A phenylalanine in a loop, close to an isoleucine, a tyrosine and a valine on strands, marks this site on the target, a cyanophage baseplate Pam3 plug gp18 domain-containing protein from Peptostreptococcaceae. The binder is a helical minibinder of 92 residues. Every structure and change in binding here comes from computation, not experiment.

Target sequence: MNLDELTDTTLEEIEYLKIEKENIPYCFTYDYGKHIFEFEISYNEVNDFFTADLYLLEGINKIPIVIGEKIMLNQMLFKTKAYLNINLPKLIPYDFSENSKRAGFDEIDNIYLVVVKDVAI

Starting binder: SNEDARDDAYALLYIRLMQIRALARRPGRDARPIIRRLIEIIEEAIENPYIGEDFKRELRRRLKELDPDDEESVERFLEEHLEDILERLERN

Each candidate carries substitutions in the binder and is compared with the parent sequence, the best design up to that point.

Is the predicted effect of A11Q, L12F and R25K on affinity enhancing, neutral or detrimental?

Result: Detrimental. In the binder's first helix, Gln11 gains a hydrogen bond to the backbone of target Lys117 but loses target Val116, and Phe12 loses target Ile92. Lys25 drops the arginine's salt bridge to target Glu13, while binder Asp8 loses its hydrogen bond to target Met76. Larger side chains at 11 and 12 may unseat the helix.

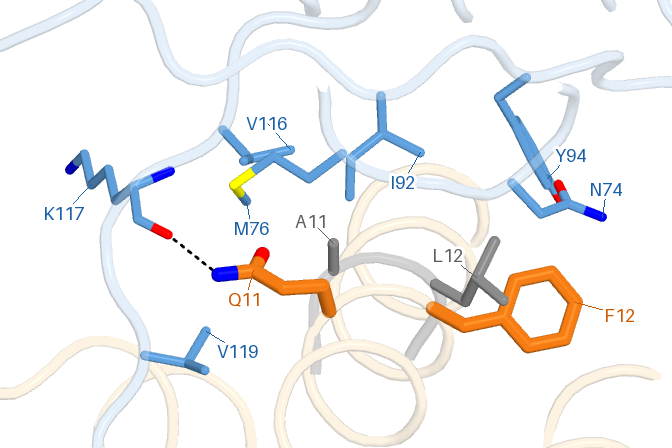
A11Q and L12F near target Met76, Ile92 and Lys117, with old side chains gray, new ones orange and target residues blue. Only one of the repeated predictions is pictured each time, with dashes for its possible hydrogen bonds; only those that persist from model to model count as bonds in the text.

Would a candidate with A22P and L89R be preferred over the parent sequence?

Result: No; neither is predicted to bind better. Pro22 keeps the alanine's contact with target Thr9 and adds Glu13. In the fourth helix, Arg89 loses a backbone hydrogen bond to target Ala120 and only grazes the surface. Gains and losses may cancel.

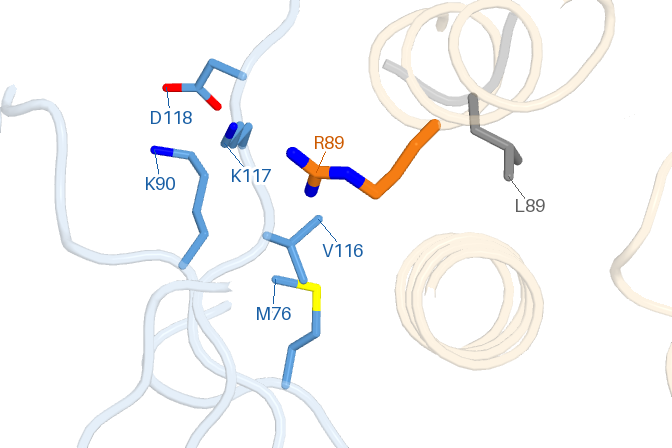
L89R near target Met76, Lys90 and Asp118, with the old binder laid onto the new pose.

Do D7I and R26H disrupt association with the target?

Result: No, predicted association is greatly promoted. Binder Asp7 hardly reaches target Met76, whereas Ile7 rests against both Met76 and Lys79. In the loop after the first helix, His26 keeps target Met1 and Thr9 but gives up the salt bridge to Glu5. A hydrophobic group beside the methionine is the likelier source of the gain, though neither substitution is tested alone. Both pass into the parent sequence.

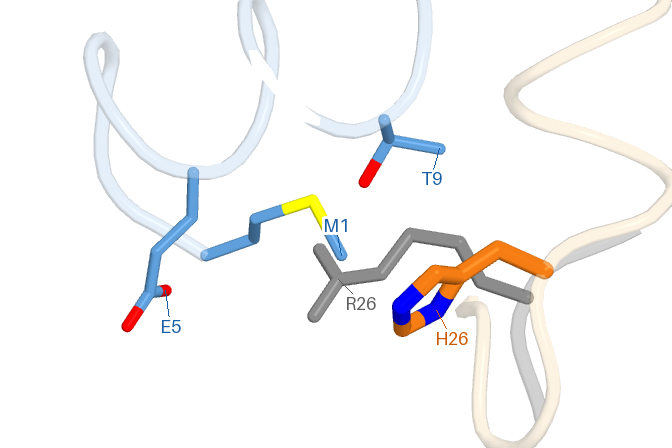
R26H beside target Met1, Glu5 and Thr9.

For D4N, Q19R and E90A together, in which direction does predicted binding move?

Result: Downward. Asn4 still touches target Lys79 but no longer offers it a negative charge, and Ala90 loses most of the glutamate's contact with target Lys117. Arg19 adds hydrogen bonds to the backbone of target Leu3 and Phe96. Removing two acids near lysines may outweigh those bonds.

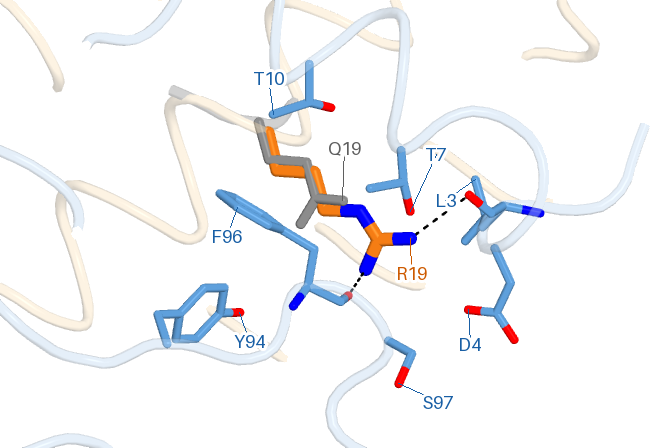
Q19R among target Leu3, Thr10 and Phe96.

Will A22V let the binder engage the target more strongly?

Result: No, about as strongly in the prediction. Ala22 touches target Glu13, and valine adds Thr9 and Thr10, but binder Arg25 loses its salt bridge to Glu13. There seems to be room for a small branched side chain, with no net reward.

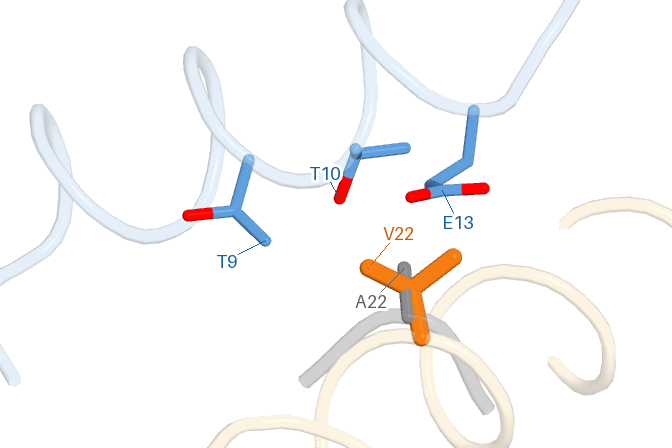
A22V beside target Thr9, Thr10 and Glu13.

Is I7W bad news for binding?

Result: Yes, predicted binding weakens. Tryptophan keeps target Met76 but leaves Lys79 for Val119 and Ile121. Since this is the only substitution, the compact isoleucine appears to suit the spot between Met76 and Lys79 better than a broad ring does.

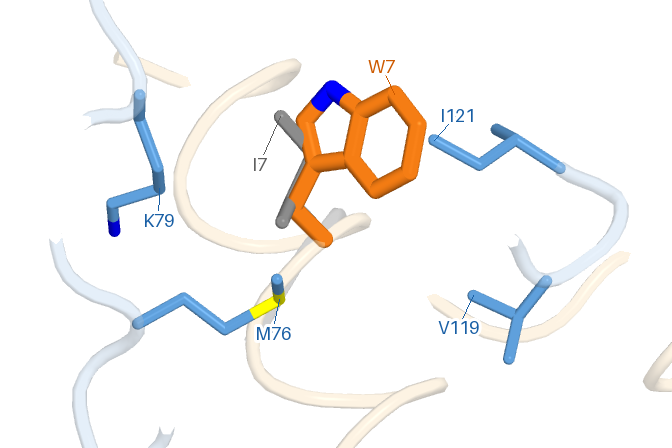
I7W with target Met76, Lys79, Val119 and Ile121.

How would you classify the effect of D8S, Y10V and R91W on predicted affinity?

Result: Strongly detrimental. Ser8 keeps the hydrogen bond to the backbone of target Met76 but loses the Lys79 salt bridge and the Gln75 contact. Val10 still meets target Val119, and Trp91, replacing an arginine that brushes target Ala120, finds no stable partner. The lost charge pair is the clearest suspect among the three changes.

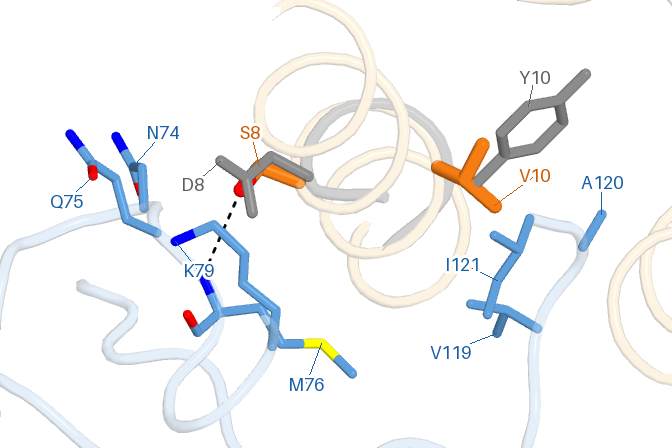
D8S and Y10V near target Gln75, Met76, Lys79 and Val119.

Would the A11G candidate be preferred over the parent sequence?

Result: Yes, it is predicted to bind better. Ala11 lightly touches target Met76, Ile92, Val116 and Val119; glycine grazes only Ile92 and Val116, and binder Leu12 loses Ile92. These contacts do not explain the gain. Glycine usually destabilizes a helix, but removing the methyl group may let this one settle more comfortably against the target. A11G is carried forward.

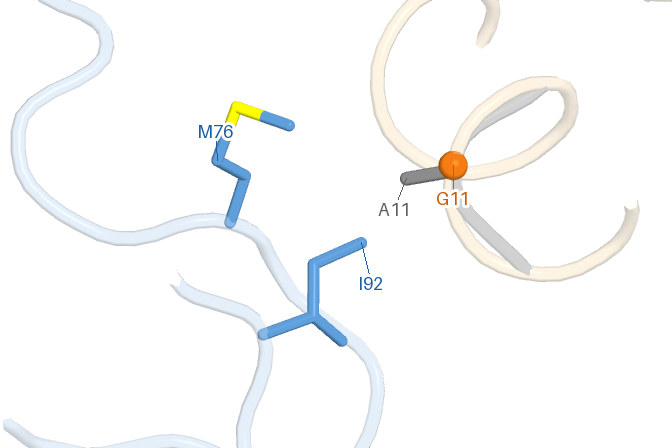
A11G beside target Met76 and Ile92.

Does E3L disrupt the binder's association with the target?

Result: No, modelled association is essentially unaffected. Glu3, near the start of the first helix, has no lasting target contact, and leucine only skims target Ile121. The position is probably too peripheral for added hydrophobicity to matter.

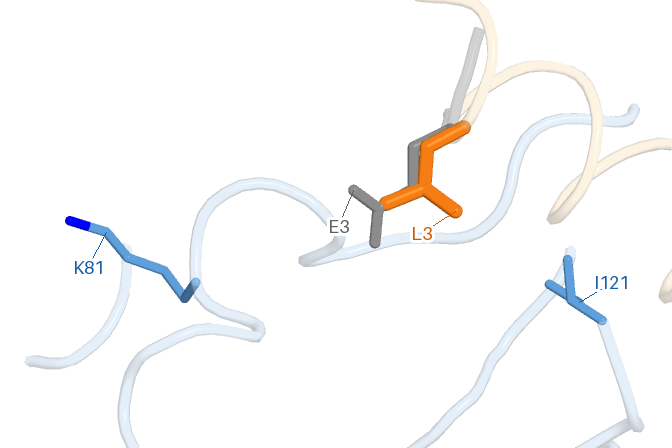
E3L near target Lys81 and Ile121.

Which way does predicted binding go with Y10F, Y14F and L23K?

Result: It deteriorates. Both phenylalanines retain the tyrosines' contacts along the target's C-terminal tail. Lys23 keeps target Leu6, trades Thr9 for Leu3 and hydrogen-bonds to the Leu3 backbone. Meanwhile, binder Ile15 loses target Phe96, and binder Gln19 shifts its hydrogen bond from target Thr10 to the Phe96 backbone. A charge among leucines may be costly, though the missing hydroxyls could also matter.

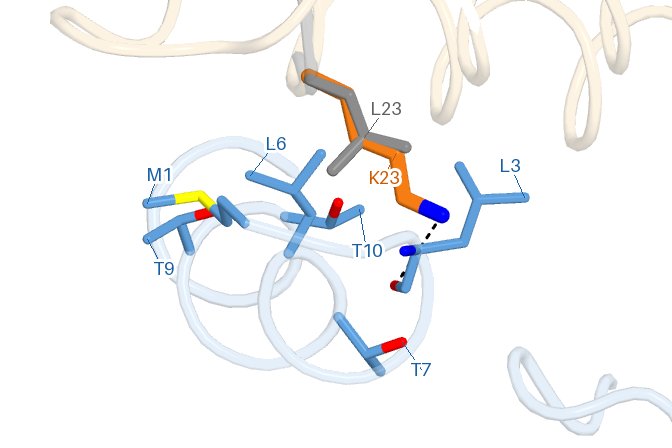
L23K among target Leu3, Leu6 and Thr9.

Will R6W, R16F and A22V make the binder engage more strongly?

Result: No, far less strongly in the prediction. Trp6 makes less contact with target Ile121 than arginine does, and Phe16 exchanges a salt bridge to target Glu98 for contact with Tyr94. Val22 adds target Thr9, while binder Ile15 loses target Phe96 and binder Gln19 loses target Thr10. A22V alone is neutral in an earlier parent sequence, so suspicion falls on the arginine replacements.

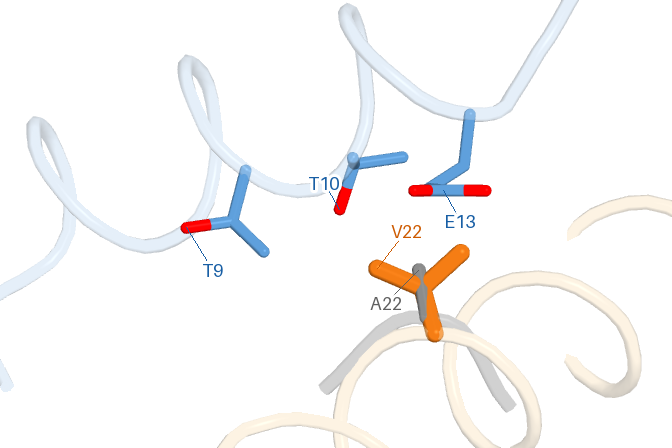
A22V next to target Thr9, Thr10 and Glu13.

Are E3D, L12A and R88T bad news for binding?

Result: Yes, very bad news for predicted binding. Position 3 stays out of contact, and Thr88 loses only a faint touch on target Ala120. Ala12, however, gives up the leucine's contacts with target Asn74 and Tyr94 and just reaches Ile92. Alanine may be too small to fill this space.

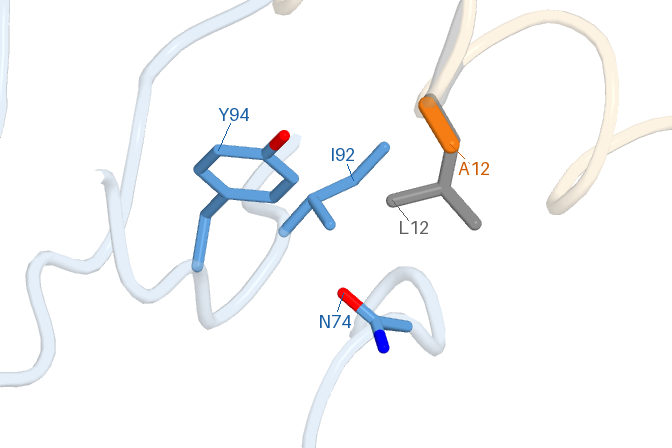
L12A with target Asn74, Ile92 and Tyr94.

Are I15K and A22E predicted to be enhancing, neutral or detrimental?

Result: Severely detrimental, and the candidate cannot be placed reliably on the target. In the parent sequence, Ile15 nestles among target Ile92, Tyr94, Phe96, Val114 and Val116, while Ala22 touches target Glu13. Lysine would bury a charge in a hydrophobic patch, and glutamate would face another acid. Either could be responsible.

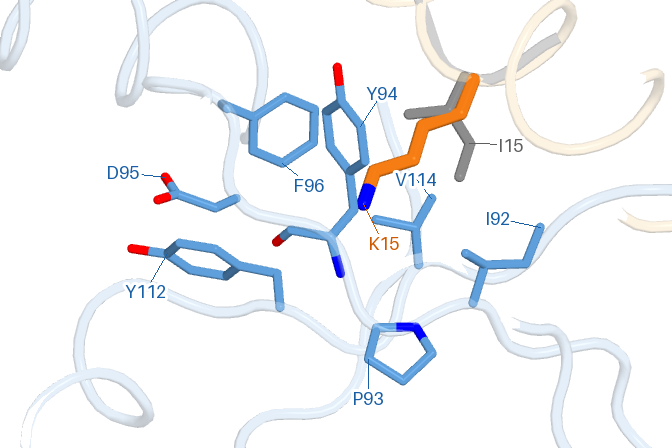
I15K near target Ile92, Tyr94, Phe96 and Val114, with the variant laid onto the earlier design's pose.

Would Q19F be preferred over the parent sequence?

Result: No; their predicted binding is about equal. Phe19 keeps the glutamine's contacts with target Thr10 and Phe96 and adds Ile14, but cannot form the hydrogen bond to Thr10. Extra nonpolar contact seems to offset the lost polar one.

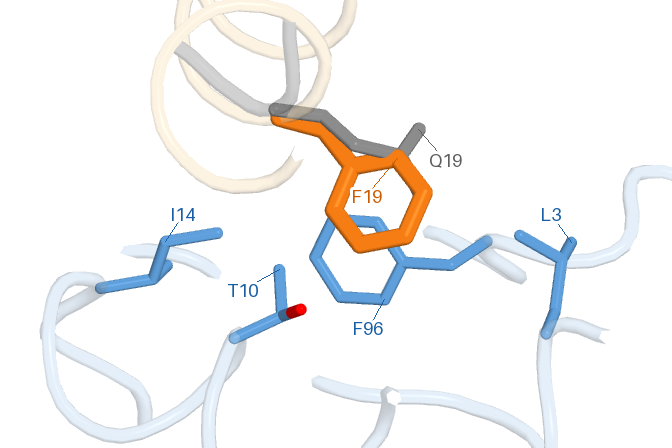
Q19F among target Thr10, Ile14 and Phe96.

Do G11Y, M18Y and L89M disrupt association?

Result: Yes, predicted association suffers. Where glycine makes almost no contact, Tyr11 reaches target Met76, Ile92 and much of the tail, hydrogen-bonding to the Val119 backbone. Tyr18 keeps target Ile14 and bonds to the Glu13 backbone, and Met89 adds target Val119. Yet binder Ile15 loses target Phe96, and binder Gln19 loses its bond to target Thr10. The rings may gain their contacts by disturbing the fit of the helix.

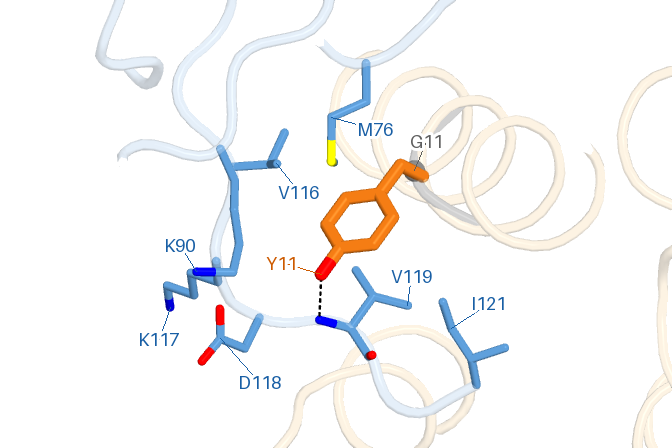
G11Y with target Met76, Ile92, Val116 and Val119.

For R16Y, A22D and R37W, what is the direction of any predicted change in binding?

Result: Steeply downward, with a different pose. Both salt bridges to target Glu98 disappear, and Asp22 puts a negative charge near target Glu13. Tyr16 now meets target Val116, while Trp37, on the second helix, lands by target Asn74, Met76, Lys79 and Ile92. Lost attraction and new repulsion plausibly combine to dislodge the binder.

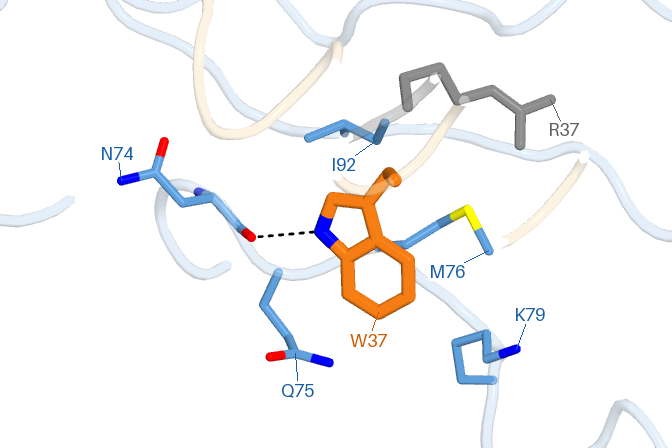
R37W near target Asn74, Met76, Lys79 and Ile92, with the old binder laid onto the new pose.

Will L12V, M18L and V74R let the binder engage more strongly?

Result: Yes, more strongly in the prediction. Val12 keeps target Asn74 but releases Tyr94, Leu18 takes over the methionine's contact with target Ile14, and binder position 74 remains outside the interface. Binder Pro33, Ile34 and Arg37 now all touch target Met1. That added contact may help, but no single substitution can be credited. All three join the parent sequence.

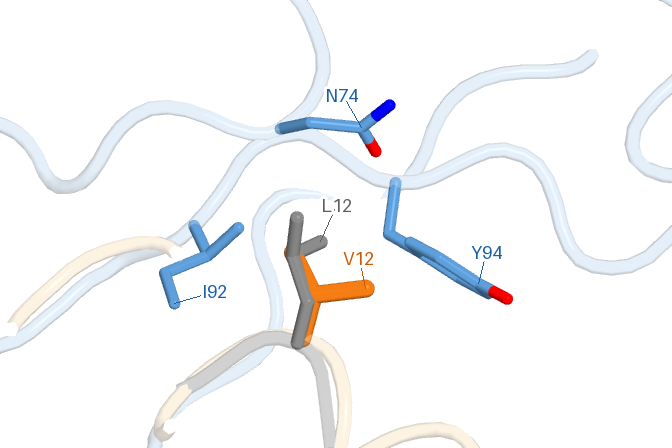
L12V beside target Asn74, Ile92 and Tyr94.

Are R6A and G11I bad news for binding?

Result: Yes, predicted binding falls sharply. Ala6, like the arginine, only brushes target Ile121. Ile11 presses against target Met76, Ile92, Val116 and Val119, which glycine leaves almost untouched. Binder Tyr14 loses target Val116, and binder Pro33 and Ile34 lose target Met1. Crowding at position 11 would fit the earlier candidates, although losing Arg6 may contribute.

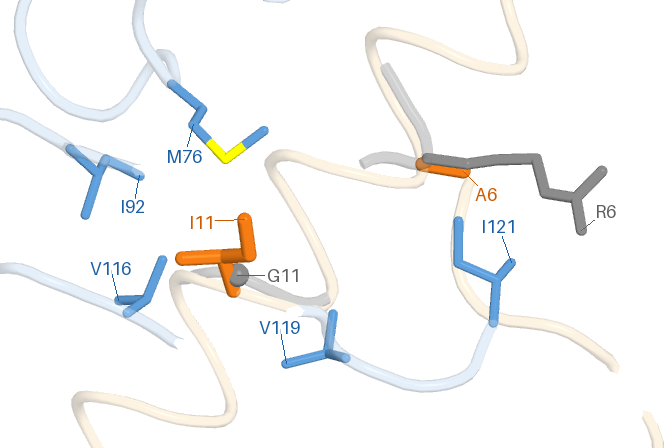
G11I and R6A near target Met76, Ile92, Val116 and Ile121.

How would you classify the predicted effect of D8L and I15M?

Result: Strongly detrimental, and the pose shifts. Leu8 forfeits the hydrogen bond to target Met76 and the salt bridge to Lys79, meeting Asn74 and Ile92 instead. Met15 retains target Tyr94, Phe96 and Val114 but loses Ile92 and Val116. A polar anchor and a hydrophobic one are altered together, so their shares of the loss are unknown.

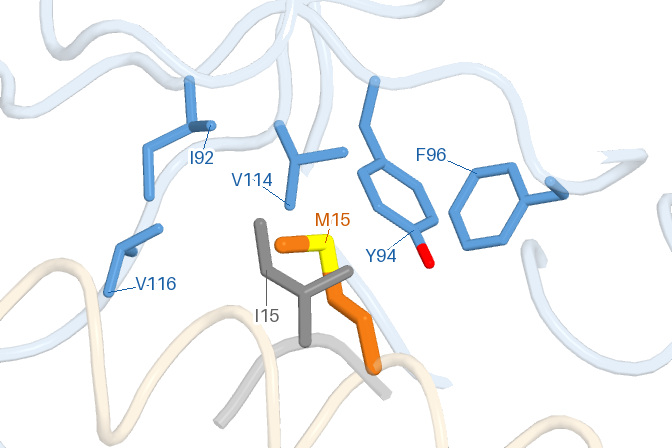
I15M among target Ile92, Tyr94, Phe96, Val114 and Val116.

The best design overall carries D7I, A11G, L12V, M18L, R26H and V74R. It is predicted to bind far better than the start, with a confidently modelled interface.

Final binder: SNEDARIDAYGVLYIRLLQIRALARHPGRDARPIIRRLIEIIEEAIENPYIGEDFKRELRRRLKELDPDDEESRERFLEEHLEDILERLERN

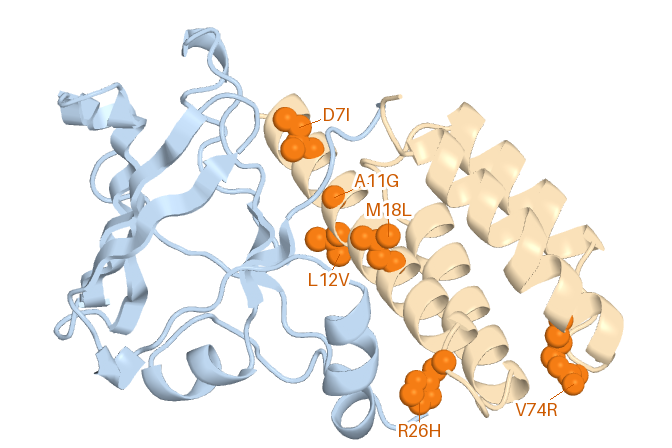
The final complex, with the target pale blue, the binder pale orange and side chains that differ from the start as orange spheres.

The predictions favor a binder whose first helix carries most of the interface, with Ile15 in the hydrophobic patch around target Tyr94 and Phe96. They favor isoleucine over tryptophan at binder position 7, against target Met76 and Lys79, and glycine over alanine at 11; these two preferences rest on single substitutions. Less directly, they support medium aliphatic side chains at 12, 18 and 23, and tyrosines at 10 and 14 along the target's tail.

Around that core, the favored designs keep complementary charges: binder Asp8 with target Lys79, binder Arg16 and Arg37 with target Glu98, and binder Glu90 with target Lys117. Binder position 19 accepts glutamine or phenylalanine, and 22 a small uncharged residue. Judging mostly from combined substitutions, the things to avoid are bulk at 11, alanine at 12, charge at 15, an acid at 22 facing target Glu13, and removal of the salt bridges at 8, 16 and 37.